Tuning a nanobody against an MpsC family protein

The target was a Na-translocating system protein of the MpsC family, from Janibacter melonis: MSATTGDRPVPAPAHRASPRPLGEWKQEILRVYNQVNKEVAGLGVTRQRVHVEDDHLLVVATHHRLPALATITAADPSLGRRADVAVIDAGKALLRARLVDELGIGVLSVLKDYDPVAEVAATVVLLGAPLPVTGRGASRGPDDTVVGTPPMC

The starting binder was a 124-residue nanobody: QVQLVESGGGLVQPGGSLRLSCAASGFTEDIYLMAWFRQAPGKEREGVSWLYVDDGSPTYVDSVKDRFTISRHNANNTVYLQMNMLKPEDTAIYYCAADDFNTNFYDPGSYRYWGQGTQVTVSS

Backbone model:
């Protein structure tokens, strides 16, 4: 991947983690995401899901807005907006750190936005390489081994 | 709005096999995660296996990894649990559960939709 504005390609950080089943990856990523949200926002997520692709993770989650931000916004909408962004940025930084430190995931970038009216967040974690997955390509391989593949997918 | 119906339970000898089914109906397009839980007499309901609907990836608790297989039949929204090499300690009521999000997949309280349960008894 390369940027269009003169930026050089970002080096792909290596994953330090051992291979795991994809379902185990999803469960651990969501555990970390929820813990980060508790630490930053004081409350865990109300709902979350993760989609794992070769070059990114997508987490869609709902969580309540910090009550203080609603108060600030009522008094000063411009300051409320800036405070929302600061919370997003803190969450992105902590999420990156926890994915690297706890799960051994090589992270290129974290992109996030939060809609305080709908109370929905979308987070994209960009990867330089696919997560190491045991049984990757669990569809039929050359040796005809199939593990955990749904029969009708 | 989603209904889950389990079947396939029964009495089997140790070392035997059973295949549980969970038929889902209603607005099943919202389902992200389907799971099997079980409850042995005198114990709390515990997770056994999970299937992520979006990519078909499965997960298992360690005690069943080499013996149980979760799978899905796309045409009729049925999830299966193939249980092989059954042991007396697998005796329990098995429940199918589903949710459109995964807040805490281990916690039965996180699931919105539940089946009625099907009894599995492993006895000589």
């Amino acid at each position: 991947m390369s940027a269009t504005t003169g930026d050089r390609p970002v080096p792909a950080p290596a994953h330090r983690a051992s291979p795991r089943p994809l379902g185990e990856w999803k469960q651990e990523i969501l555990r970390v995401y929820n813990q980060v949200n508790k630490e930053v926002a004081g409350l865990g997520v109300t709902r979350q899901r993760v989609h794992v692709e070769d070059d990114h993770l997508l987490v869609v989650a709902t969580h309540h807005r910090l009550p203080a931000l609603a108060t600030i916004t009522a008094a000063d909408p411009s300051l409320g907006r800036r405070a929302d962004v600061a919370v997003i940025d803190a969450g992105k930084a902590l999420l990156r750190a926890r994915l690297v430190d706890e799960l051994g995931i090589g992270v290129l970038s974290v992109l996030k936005d939060y809609d305080p009216v709908a109370e929905v967040a979308a987070t994209v974690v960009l990867l330089g390489a696919p997560l190491p997955v045991t049984g990757r390509g669990a569809s039929r391989g050359p040796d005809d081994t199939v593990v955990g593949t749904p029969p009708m997918c | 709005q989603v209904q889950l119906v389990e079947s396939g339970g029964g009495l089997v000898q140790p070392g035997g096999s059973l295949r549980l089914s969970c038929a889902a109906s209603g607005f099943t397009e919202d389902i992200y995660l389907m799971a099997w839980f079980r409850q042995a007499p005198g114990k709390e309901r515990e997770g056994v296996s999970w299937l992520y609907v979006d990519d078909g990836s499965p997960t298992y608790v360690d005690s069943v990894k080499d013996r149980f297989t979760i799978s899905r039949h796309n045409a009729n929204n049925t999830v299966y649990l193939q249980m092989n090499m059954l042991k007396p300690e697998d005796t329990a009521i098995y429940y199918c559960a589903a949710d459109d999000f995964n807040t805490n997949f281990y916690d039965p309280g996180s699931y919105r939709y539940w089946g009625q349960g099907t009894q599995v008894t492993v006895s000589s």

Residues are numbered sequentially along each chain, not by an antibody scheme. The site centered on a target helix carrying G23, K26, Q27 and L30, and a strand running from T46 to H51. The binder's CDR2 loop lay mainly against the helix, while CDR1 and much of CDR3 met the strand. All structures, and every verdict on whether binding rose, fell or held, were computed rather than measured. Each round mutated the best design so far, the incumbent.

Round 1 tried D54->L in CDR2, where the aspartate formed a salt bridge with target K26 and both packed and hydrogen-bonded against H51. The variant was predicted to bind far worse. No reliable pose emerged, probably because leucine could supply neither the charge nor the hydrogen bond.

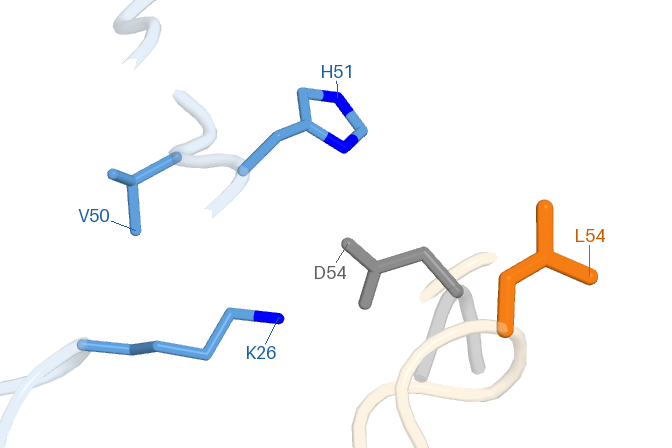
D54->L overlaid on the earlier pose, with the old side chain gray, the new one orange, and target K26, V50 and H51 blue. The close-ups each come from a single predicted structure, whose polar contacts are dashed; the text follows the consensus of the predictions, so the two can differ.

Round 2 made Y52->F, removing the hydroxyl from a CDR2 ring that rested on target G23, K26 and Q27. The computed result was tighter binding, and this became the incumbent. The pose shifted and phenylalanine added target L30, while binder N102 left L30 and T103 lost a backbone hydrogen bond to target Q48. A less polar ring may have suited this helix face better.

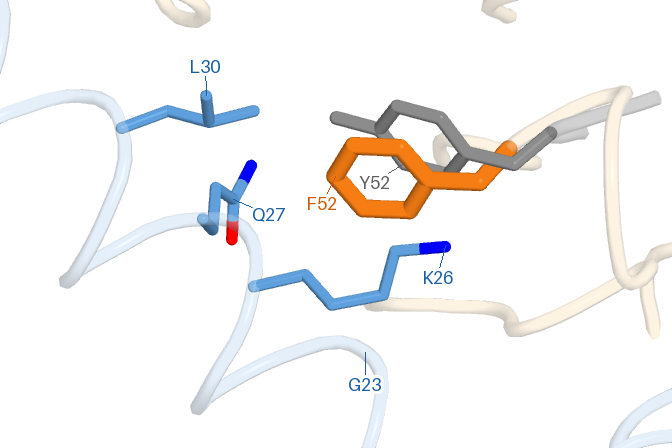
Y52->F beside target G23, K26, Q27 and L30.

Round 3 tested G56->M at a CDR2 glycine with no lasting target contact. It yielded a binder predicted to match the incumbent, and was not kept. Methionine only grazed target A138, and binder D55 gained packing against target K26, apparently too little to matter.

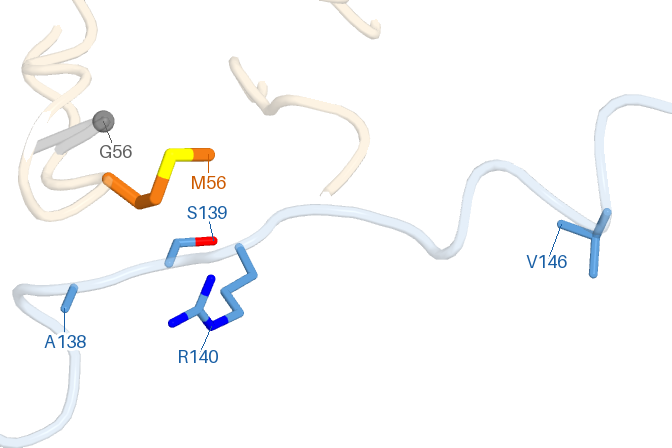
G56->M with target A138, S139, R140 and V146.

Round 4 reversed the charge paired with target K26 through D54->R. The modelled grip was far weaker than the incumbent's, with no dependable pose. Arginine likely replaced attraction to the lysine with repulsion.

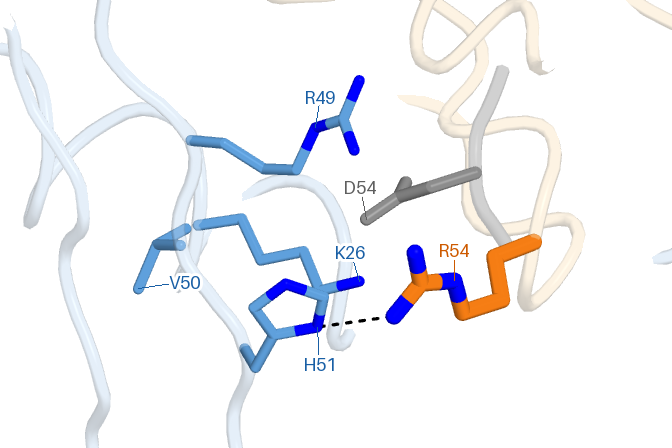
D54->R near target K26, R49, V50 and H51.

Round 5 moved to CDR1 with Y32->V. The tyrosine lay against target R49 and hydrogen-bonded to the backbone of V50. The variant was expected to bind worse. Valine still touched R49, but the hydrogen bond was gone, suggesting that tyrosine's reach and hydroxyl mattered.

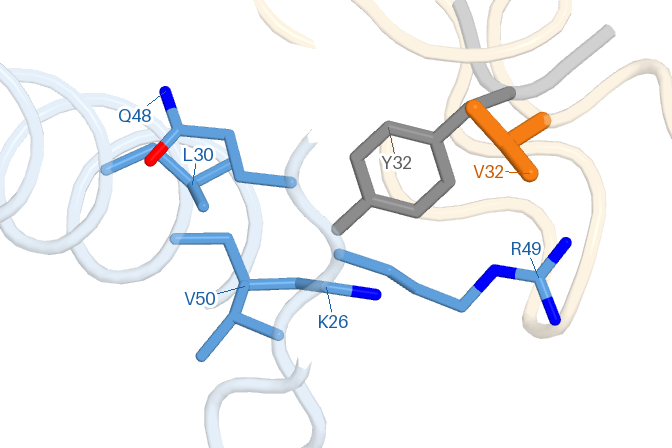
Y32->V with target K26, L30, Q48, R49 and V50.

Round 6 combined F52->Q + N102->H. The phenylalanine covered target G23, K26, Q27 and L30, while the CDR3 asparagine just brushed Q48. The calculation gave far weaker binding and no trustworthy pose. Losing the ring against the helix was a plausible cause, though the two mutations could not be separated.

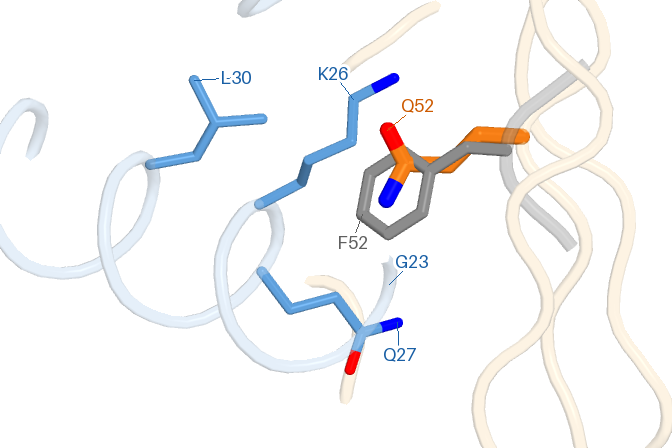
F52->Q beside target G23, K26, Q27 and L30.

Round 7 paired Y32->L + D54->Q, replacing the tyrosine that met target R49 and V50 and the aspartate that bridged to K26. This yielded a far looser binder in the prediction, one that could not be placed with confidence. Leucine lacked the hydroxyl and glutamine the charge, and either loss could have contributed.

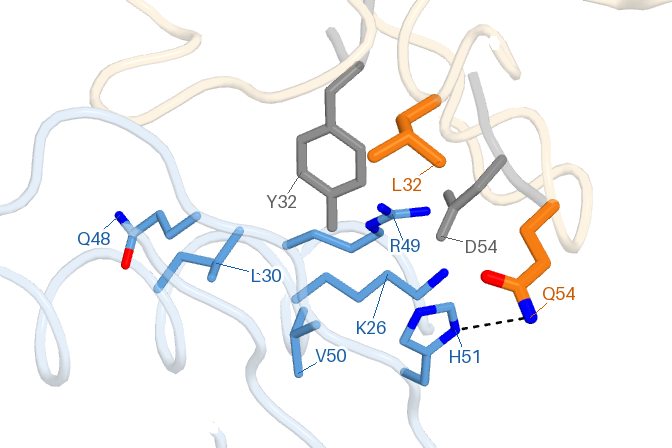
Y32->L + D54->Q with target residues including K26, R49, V50 and H51.

Round 8 introduced G56->P at the CDR2 glycine, which had no stable partner on the target. The binder was predicted to hold on far less firmly, and its pose was uncertain. Since methionine had been tolerated here, the likely trouble was proline's constrained backbone distorting the loop.

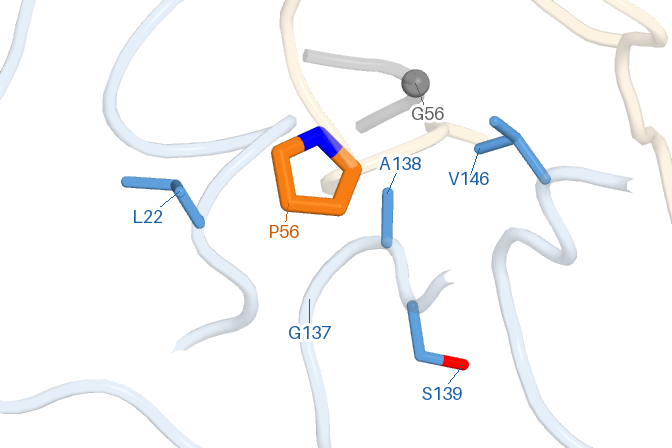
G56->P overlaid on the earlier pose, with target L22, G137, A138, S139 and V146.

Round 9 tried W50->L + D54->E in CDR2. The tryptophan lightly touched target Q27, and the aspartate paired with K26. The variant was predicted to bind about equally well, so the incumbent stayed. In a shifted pose, leucine made no consistent contact, while glutamate kept the salt bridge and hydrogen-bonded to target H51. Negative charge seemed to matter more than side-chain length at position 54.

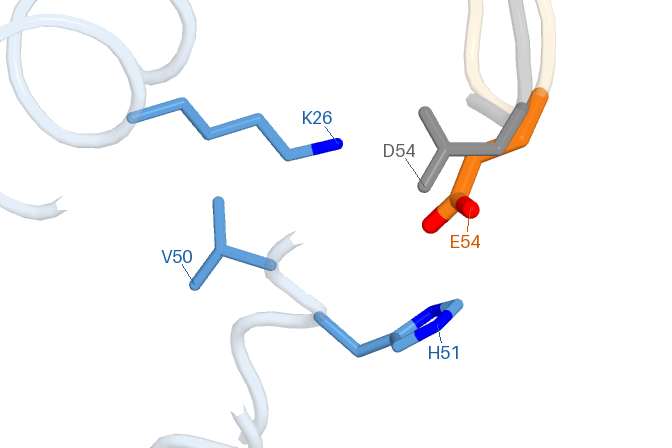
D54->E with target K26, V50 and H51.

Round 10 made I31->Q in CDR1, where isoleucine only skimmed target R49. Computed binding was far weaker. The pose moved and glutamine settled against R49, so the contacts did not explain the loss.

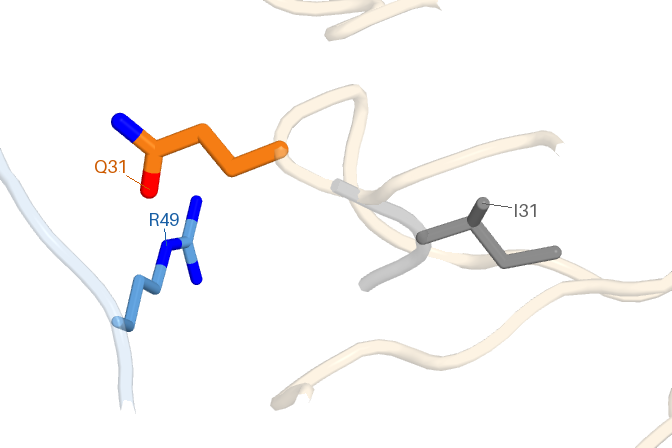
I31->Q beside target R49, with the old binder overlaid on the new pose.

Round 11 tested F105->T, at a CDR3 ring lying against target Q27 and L30. It yielded a binder predicted to be tighter, which became the incumbent. Threonine packed against Q27 and also hydrogen-bonded to it, plausibly a better match for that amide. Elsewhere, binder W50 gained packing on target Q27, binder P58 met target V147, and binder T103 regained its backbone hydrogen bond to target Q48.

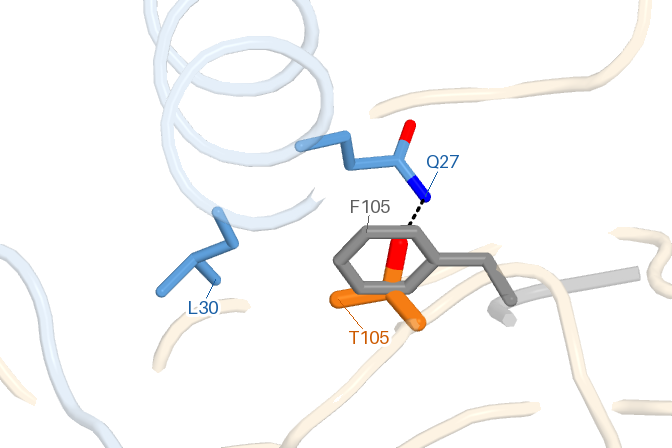
F105->T with target Q27 and L30.

Round 12 combined Y32->V + D54->L. The tyrosine engaged target R49 and V50, and the aspartate engaged K26 and H51. The expected grip was far weaker, and no convincing pose appeared. Each mutation had been unfavorable alone, and together they presumably removed anchors from both CDR1 and CDR2.

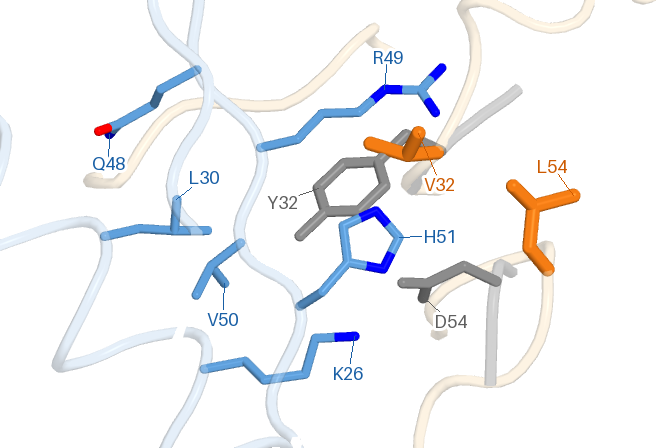
Y32->V + D54->L overlaid on the earlier pose, with target residues including K26, R49, V50 and H51.

Round 13 tried P58->T at the CDR2 proline resting on target V147. The variant was modelled as binding about equally well and was set aside. Threonine brushed target P21, G23 and E24, and binder Y106 gained a hydrogen bond to target Q27, perhaps offsetting the lost packing.

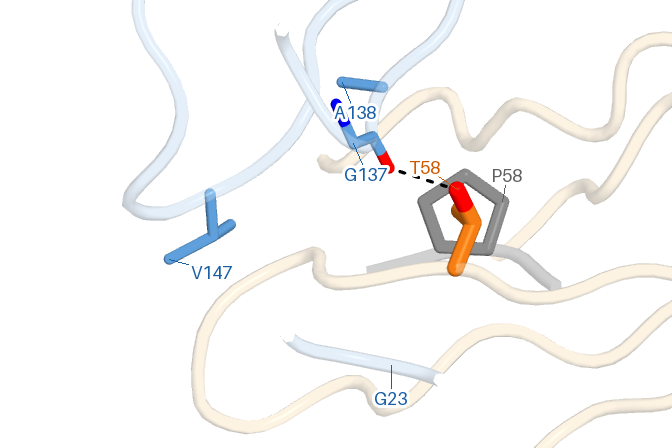
P58->T with target G23, G137, A138 and V147.

Round 14 made F52->H, changing the ring that spanned target G23, K26, Q27 and L30. The prediction was far weaker binding. Histidine retained only K26; binder D30 also lost a backbone hydrogen bond to target R49, and binder P58 left target V147. A smaller, more polar ring apparently could not cover this patch, consistent with the preference for phenylalanine over tyrosine.

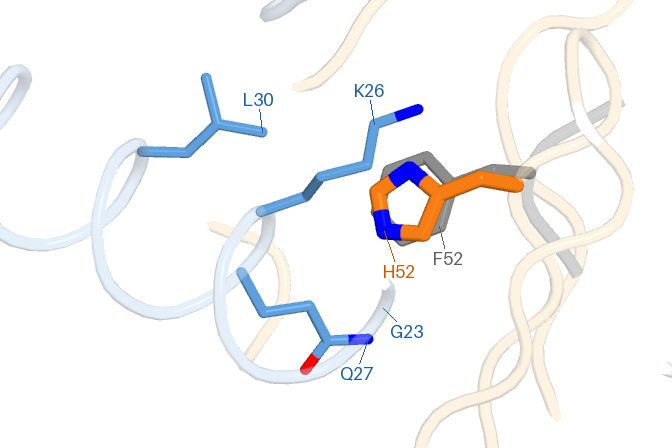
F52->H beside target G23, K26, Q27 and L30.

Round 15 paired F101->W + T103->V in CDR3. The phenylalanine lay along target R47, Q48 and R49. The threonine packed against target V45 and T46, with backbone hydrogen bonds to N34 and Q48. The pair yielded a binder computed to be tighter, and both mutations were carried forward. In a shifted pose, tryptophan kept the old ring's partners and reached target V60, while valine retained only T46 and Q48. Binder P58 left target V147, and binder N102 lost a backbone hydrogen bond to target Q48. Extra nonpolar surface may have outweighed these losses, but neither mutation could be credited alone.

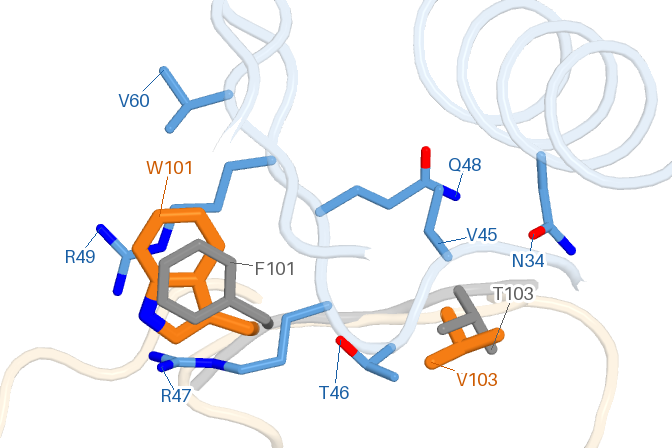
F101->W + T103->V with target N34, V45 through R49, and V60.

Round 16 tested N102->I, at a CDR3 residue that still shared a backbone-to-backbone hydrogen bond with target Q48. The binder was predicted to grip more firmly and became the incumbent. Isoleucine kept that bond and added packing against target L30, probably because its hydrocarbon side chain suited the leucine. Binder V103 also gained contact with target V45, and binder Y106 with target R31.

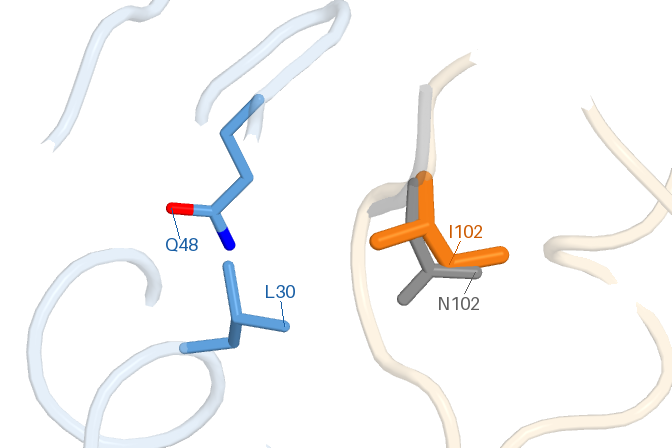
N102->I with target L30 and Q48.

The best design overall carried Y52->F + F101->W + N102->I + T103->V + F105->T. Its interface was modelled with confidence, and it was predicted to bind far better than the start.

Its sequence was: QVQLVESGGGLVQPGGSLRLSCAASGFTEDIYLMAWFRQAPGKEREGVSWLFVDDGSPTYVDSVKDRFTISRHNANNTVYLQMNMLKPEDTAIYYCAADDWIVNTYDPGSYRYWGQGTQVTVSS

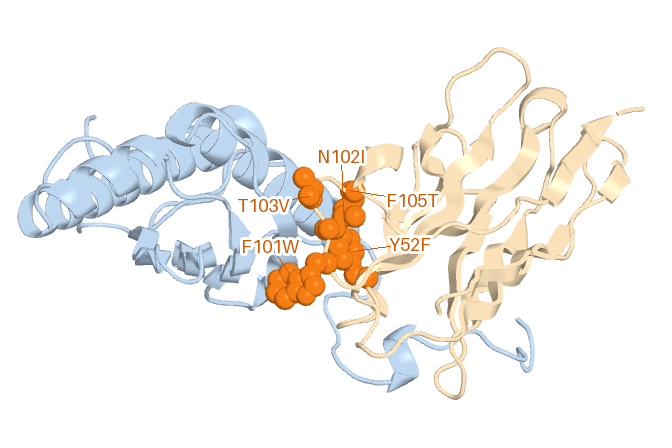
The final complex, with the target pale blue, the binder pale orange, and side chains that differ from the start as orange spheres.

The predictions favored a binder that held both helix and strand. On the helix, that meant phenylalanine at binder position 52, an acidic side chain at 54 facing target K26, and a small hydrogen-bonding threonine at 105 beside target Q27. Along the strand, they favored tyrosine at binder position 32 to reach the backbone of target V50, and a hydrophobic stretch of CDR3 with backbone hydrogen bonds to target Q48. That stretch held tryptophan at 101 and valine at 103, tested only together, and isoleucine at 102 reaching across to target L30. The changes to avoid, by these predictions, were removing or reversing the charge at 54, a smaller polar residue at 52, an aliphatic residue at 32, proline at 56 and glutamine at 31.